Reshaping a minibinder against an antirestriction protein

A tyrosine on a helix of the target, an antirestriction protein from Enterobacterales, offered a binder both an aromatic ring to pack against and a hydroxyl for hydrogen bonding. Around it lay nonpolar side chains and a rim of charged ones. All structures and binding effects described here were computed, not observed in experiments.

Target sequence: MNSTMISMQPVCYAAIYVEFFHNRAHVDELFRYWADELSDDYCGGSRHNRATGNPKWEGRRLSNGGFYLTPMSRLTYQVSVAGNGYEGIMTAEAFGITLSLFALCHIAERTEDDQDIHLYHALRNYAREHSESMEIMAAID

Starting binder, 70 residues: MERLSRREARRLLREAFRTGDYERAARVIEALARQYSPEGEEVSLYRVYKHLPPDIFIEALEVLRARRRQ

Structure prediction before any mutation:
């Protein structure tokens, strides 16, 4: 029996990789790519910044079948979106949702797979219910 | 339509989607693809996604997929 609200369950990164990425090795690189593109506060894209080490990522499973990944290096991230001019500050969770929407859109463009398109919409539905929905929706529109 | 800025493309696509004018949406997407594809090379949708917000691009992708299946 499904709730009218979408619930989120924290999971480890490995669970997301097995469940959603299925031998698509470069797919996880797109999440890191978009984290780097969207925020200068994310340091994991720089190979020269040894002071930050390898940023930890955590997974979030959604009750509607979606997911997102969240970098856990900071409590908040300054986000800039070149395509629409959005600028704002997001919690790590909202940043994770935002970057994951960019990554899933990028994946769907390459695969044109119904599963990847559905994953985008599942996460988007959660984003509309999130406490930072105004920031997230502004960033992707 | 010679050259569209990112802002103009976003506006035109949002209007087309709002009114259900998928023919117009497809023409805007095709124009953008040609605009970002080098002369003499195949026109590629891949060259467009970087220049549109995800929520607009995903709907554009669905429109293009539906047209190709027709």
């Amino acid at each position: 029996m499904n709730s009218t609200m979408i619930s989120m369950q924290p999971v480890c990164y490995a669970a997301i990789y097995v469940e959603f990425f299925h031998n698509r090795a470069h797919v996880d690189e797109l999440f890191r790519y978009w984290a780097d593109e969207l925020s200068d506060d994310y340091c994991g894209g720089s190979r020269h910044n040894r002071a930050t080490g390898n940023p930890k990522w955590e997974g979030r499973r959604l009750s509607n079948g979606g997911f997102y990944l969240t970098p856990m290096s900071r409590l908040t991230y300054q986000v800039s979106v070149a395509g629409n001019g959005y600028e704002g500050i997001m919690t790590a969770e909202a940043f994770g949702i935002t970057l994951s929407l960019f990554a899933l859109c990028h994946i769907a463009e390459r695969t044109e797979d119904d599963q990847d398109i559905h994953l985008y919409h599942a996460l988007r539905n959660y984003a509309r219910e999130h406490s930072e929905s105004m920031e997230i929706m502004a960033a992707i529109d | 339509m010679e050259r569209l800025s990112r802002r103009e493309a976003r506006r035109l696509l949002r209007e087309a989607f709002r009114t259900g004018d998928y023919e117009r949406a497809a023409r805007v997407i095709e124009a953008l693809a040609r605009q970002y594809s080098p002369e003499g090379e195949e026109v590629s949708l891949y060259r467009v996604y970087k220049h549109l917000p995800p929520d607009i691009f995903i709907e554009a992708l669905e429109v293009l997929r539906a047209r190709r299946r027709q």

In the starting model, binder helix 4 lay across that tyrosine, Y120. Binder P54, F57, I58 and L61 covered a patch that included target F102, C105, A108, I117 and Y120. Helix 3 met target H106 and E109, while arginines on helix 1 reached target D141. Each trial mutated the best design so far, called the template.

Trial 1 made Y49R, which was predicted to strengthen the association relative to the starting template. The tyrosine, on binder helix 3, had hydrogen-bonded to target H106 and packed against H106 and E109. Arginine kept these contacts and added a salt bridge to E109, the likely source of the gain. This variant became the template.

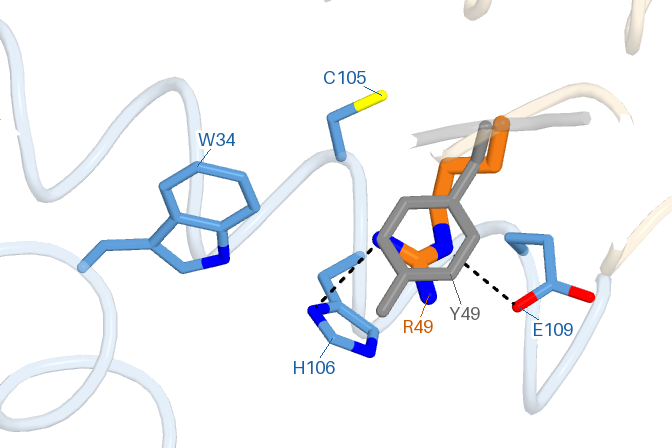
Y49R near target W34, C105, H106 and E109, with the old side chain gray, the new one orange and target residues blue. These views use one predicted model apiece and draw its polar contacts as dashes; the text goes by what most predictions agree on, which may be fewer bonds.

Once Y46E/E62Q/R65K was made in trial 2, the binder was expected to grip more tightly than the template. On helix 3, position 46 gave up a backbone hydrogen bond to target E109 and now only grazed it. On helix 4, Q62 preserved the packing on target I117 and the hydrogen bond to H121. K65 retained the salt bridge to target D114 but lost the one to E112. These contacts did not explain the gain, and no single mutation could be credited. All three were carried forward.

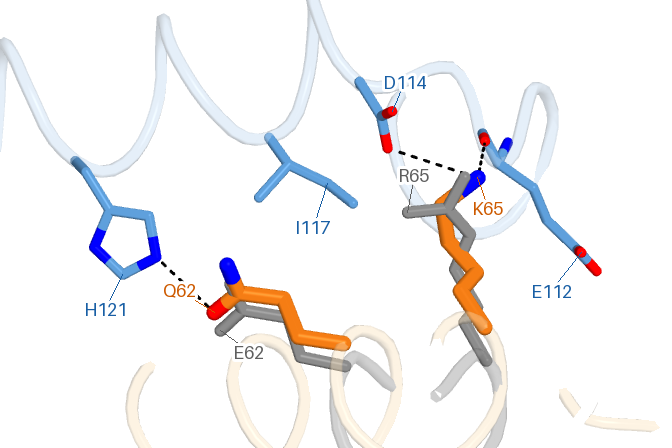
R65K and E62Q with target E112, D114, I117 and H121.

In trial 3, the model indicated that I58V greatly weakened the interface. The isoleucine on helix 4 had rested on target I117 and Y120. Valine, one carbon smaller, lost I117 and touched C105, Y120 and H121, suggesting a poorer fit to the nonpolar patch. The template stayed.

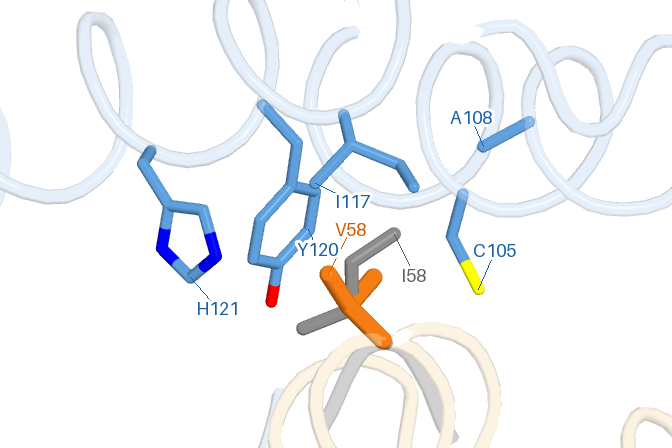
I58V among target C105, A108, I117, Y120 and H121.

Trial 4, E42R, amounted to no real change in predicted binding. Neither side chain at this binder loop position made steady contact with the target, so the reversed charge apparently had no partner to affect. It was not kept.

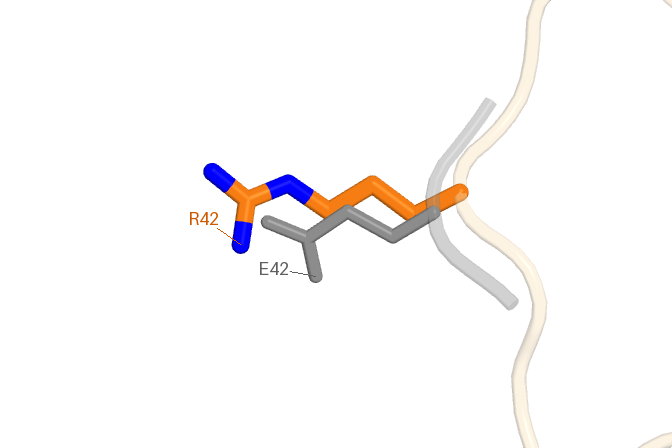
E42R, with no target residue near enough to draw.

The I58L variant of trial 5 was predicted to bind far worse. Leucine still touched target I117 and Y120 and added C105, so lost contacts were not the explanation. Leucine matches isoleucine in size but branches farther from the backbone. Together with the valine result, this suggested that the site needed both the size and the shape of isoleucine, which was retained.

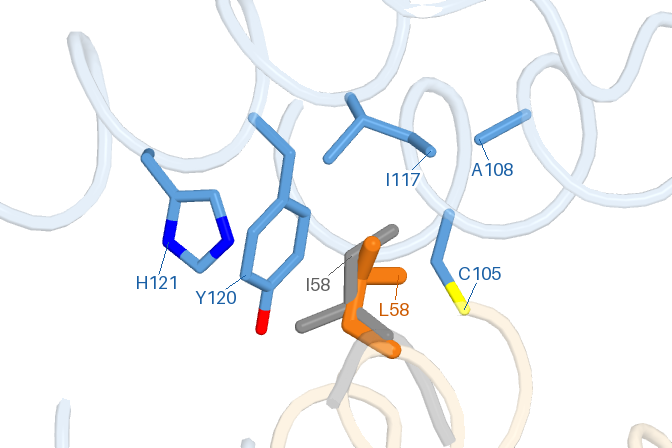
I58L beside target C105, I117 and Y120.

Judged against the template, F57P in trial 6 sharply diminished predicted binding. The phenylalanine had packed against target C105 and E109, whereas the variant could not be placed on the target with confidence. Proline removes the aromatic ring and a backbone hydrogen-bond donor, so it may have both emptied the contact and distorted helix 4. It was discarded.

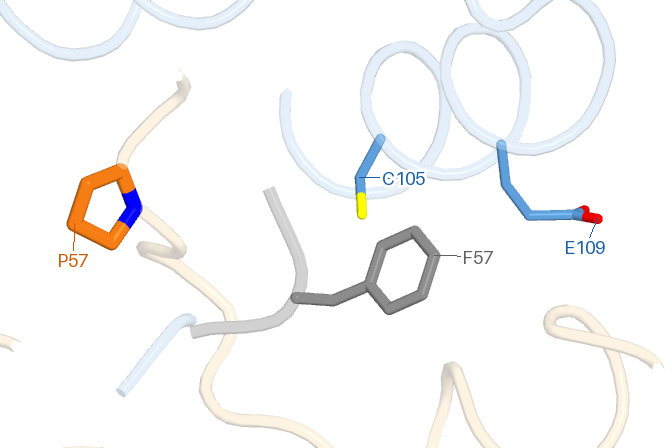
F57P, laid onto the earlier design's pose, near target C105 and E109.

Relative to the template, E46L/I58L/R69E in trial 7 greatly weakened the modelled association. L46 picked up packing on target H106, but E69 on helix 4 lost the arginine's salt bridge to target D114. Binder residues 58, 61 and 65 all lost contact with target I117. I58L had been costly alone and could account for the result, leaving the other two effects unresolved. None was kept.

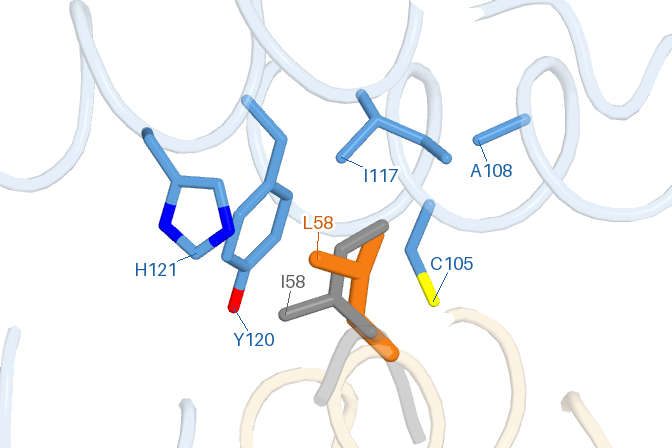
I58L, from the triple variant, with target C105, I117, Y120 and H121.

With D55N in trial 8, the binder was expected to hold on about as tightly as before. Asparagine on helix 4 preserved the hydrogen bonds to target Y120 and the backbone of I140. It traded the salt bridge with target R124 for hydrogen bonds to R124 and D141, while binder E59 took up a salt bridge with R124. That compensation may explain why the charge was dispensable. The template kept D55.

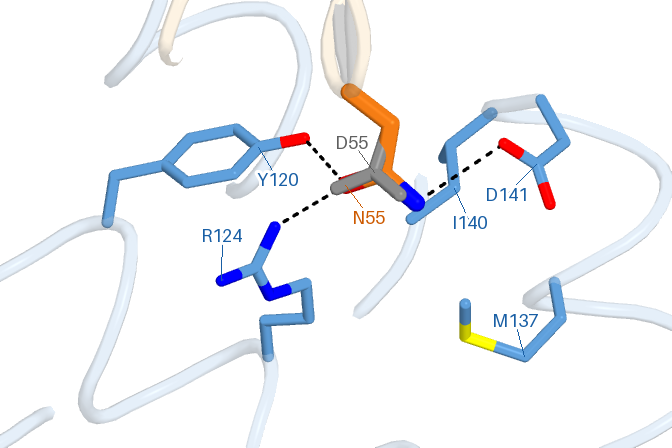
D55N with target Y120, R124, I140 and D141.

The model showed R14V, in trial 9, weakening the interface. The arginine on helix 1 had formed a salt bridge with target D141, and the short, uncharged valine made no steady contact. Binder I58 gained packing on target C105, but this apparently did not offset the lost charge pair. R14 remained.

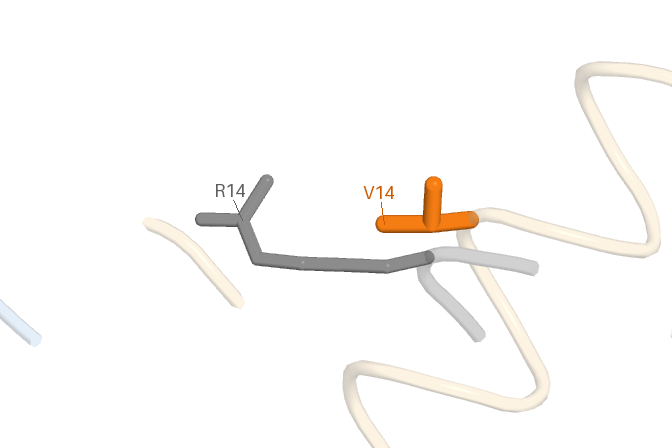
R14V, with the old binder laid onto the new pose and no target residue near enough to draw.

Trial 10, E46I, was a loss for predicted binding. The glutamate had only brushed target E109, and isoleucine made no steady contact, while binder R49 lost its packing on target C105. A branched, nonpolar side chain may have unsettled this part of helix 3, though the contacts offered little evidence. It was dropped.

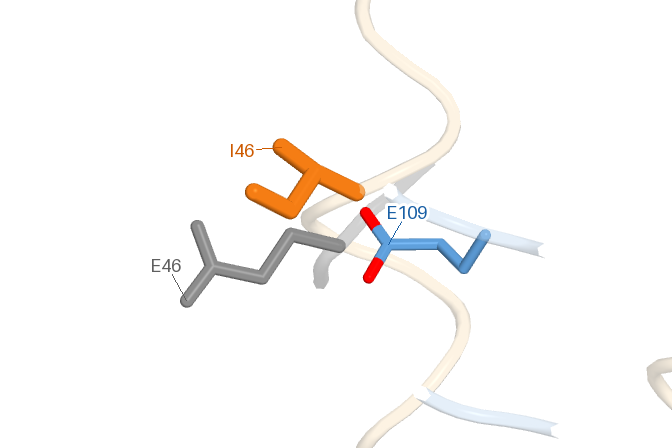
E46I near target E109.

The R49L variant of trial 11 was predicted to bind better. Leucine gave up the hydrogen bond to target H106 and the salt bridge to E109, and packed against W34 and H106. On helix 1, binder R6 gained contact with target A82, and R10 with N84 and the backbone of G83, although binder L61 lost E112 and I117. Arginine had improved on tyrosine, but a compact nonpolar side chain against the tryptophan seemed better still, perhaps because it let helix 1 settle onto the target loop. This became the template.

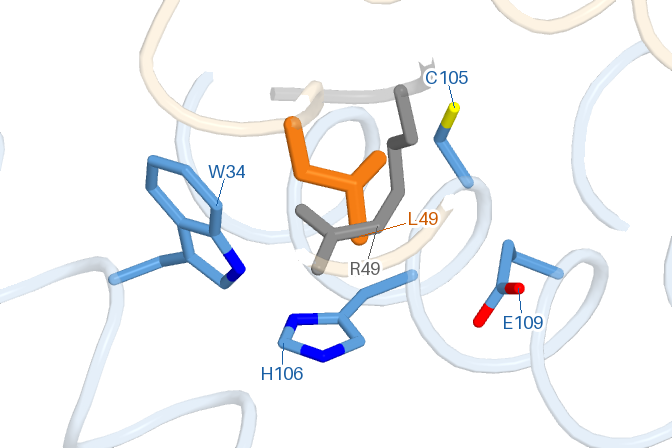
R49L with target W34, C105, H106 and E109.

Compared with this template, R7E/H51V/E59D in trial 12 markedly reduced predicted binding. Position 7 on helix 1 made no steady contact in either form, loop position 51 still only skimmed target G83, and D59 on helix 4 came lightly against target H121. Elsewhere, binder Q62 lost its hydrogen bond to H121, and P53 its packing on G83. The damage may have been indirect and could not be assigned to one mutation. The set was discarded.

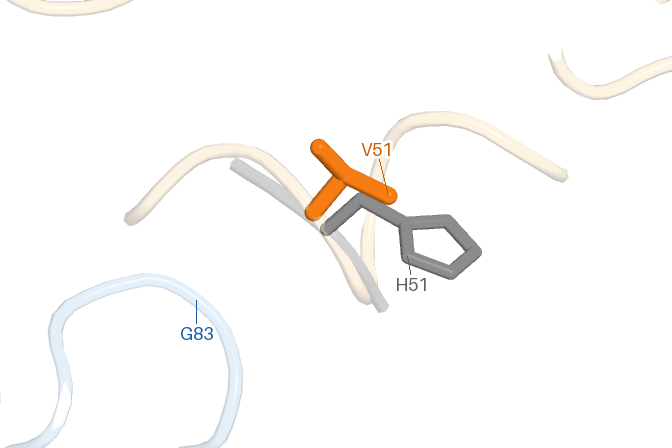
H51V near target G83.

Trial 13, R69Y, did not appreciably alter the computed association. In this template the arginine on helix 4 had only a glancing contact with target D114, so there was probably little to lose. Tyrosine made no steady contact, and binder K65 slipped off target I117 without evident cost. R69 stayed.

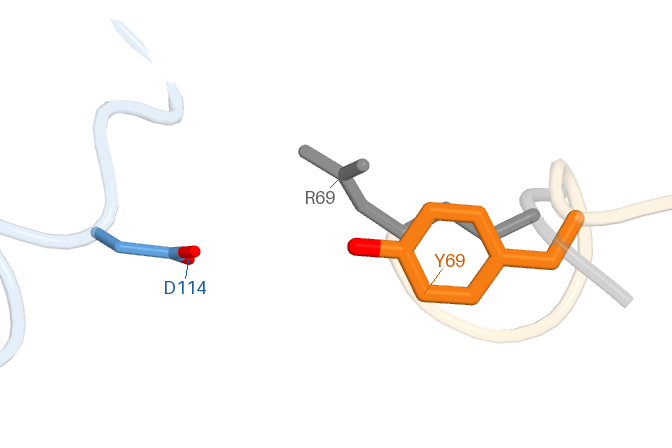
R69Y near target D114.

Once H51K was made in trial 14, the binder was expected to grip far more loosely. The loop histidine had scarcely touched target G83, and lysine found no steady partner, yet the pose shifted. Binder R6 moved from target A82 to D141, while R10 left G83 and N84 and approached the like-charged target R124. The histidine may have helped position helix 1, and it was retained.

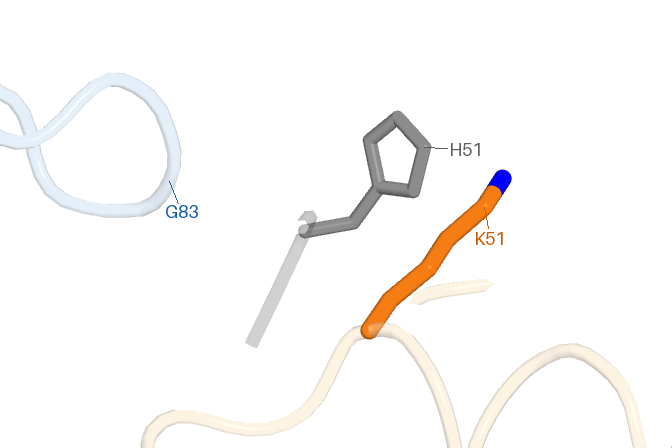
H51K near target G83.

In trial 15, the model indicated that E39G greatly weakened the interface. Neither residue at this binder loop position contacted the target steadily. Even so, binder R6 lost target A82, P53 lost G83, and R14 lost its salt bridge to D141. Glycine's flexibility may have loosened the arrangement of the binder's helices. The template was unchanged.

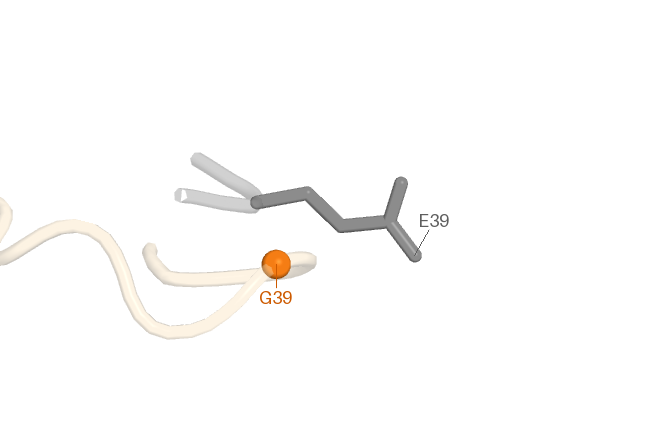
E39G, with the old binder laid onto the new pose and no target residue near enough to draw.

Trial 16, R7E/L49R/E59D, was a large loss for predicted binding. R49 regained its bonds to target H106 and E109 but left W34, and helix 1 lost its contacts with target A82, G83 and N84, undoing the gains of trial 11. E7 again made no steady contact, and D59 only grazed target H121. R7E and E59D also appeared in trial 12 and may have contributed, but were never tested alone. None was carried forward.

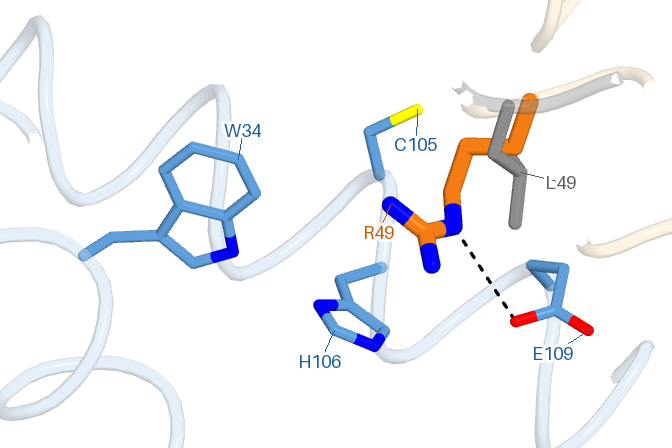
L49R, with the old binder laid onto the new pose, near target W34, C105, H106 and E109.

The best design overall was the template from trial 11, carrying Y46E/Y49L/E62Q/R65K. It was predicted to bind far better than the starting design, with a confidently modelled interface in which binder E46 hydrogen-bonded to target H106 and formed a salt bridge with R110.

Final binder: MERLSRREARRLLREAFRTGDYERAARVIEALARQYSPEGEEVSLERVLKHLPPDIFIEALQVLKARRRQ

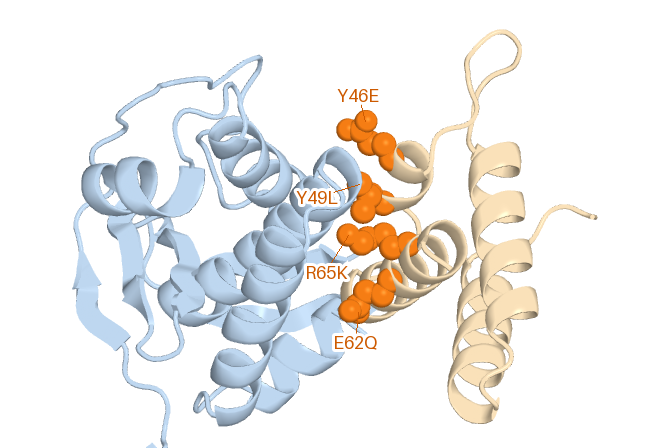
The final complex, with the target pale blue, the binder pale orange and side chains that differ from the start as orange spheres.

For this target, the predictions favored a closely fitted nonpolar core: binder P54, F57, I58 and L61 over the patch around target C105 and Y120, with isoleucine specifically at 58, and leucine at 49 against target W34. Around it they favored polar partners: arginine at binder 14 for target D141, glutamate over isoleucine at 46, and either aspartate or asparagine at 55 for target Y120 and R124. Binder Q62, K65 and R68 served target H121, D114 and E112, though their individual worth was not isolated. The predictions argued against valine or leucine at 58, proline at 57, glycine at 39 and lysine at 51. Binder positions 42 and 69 tolerated the changes tried, but little contact with the target did not make a position safe to mutate.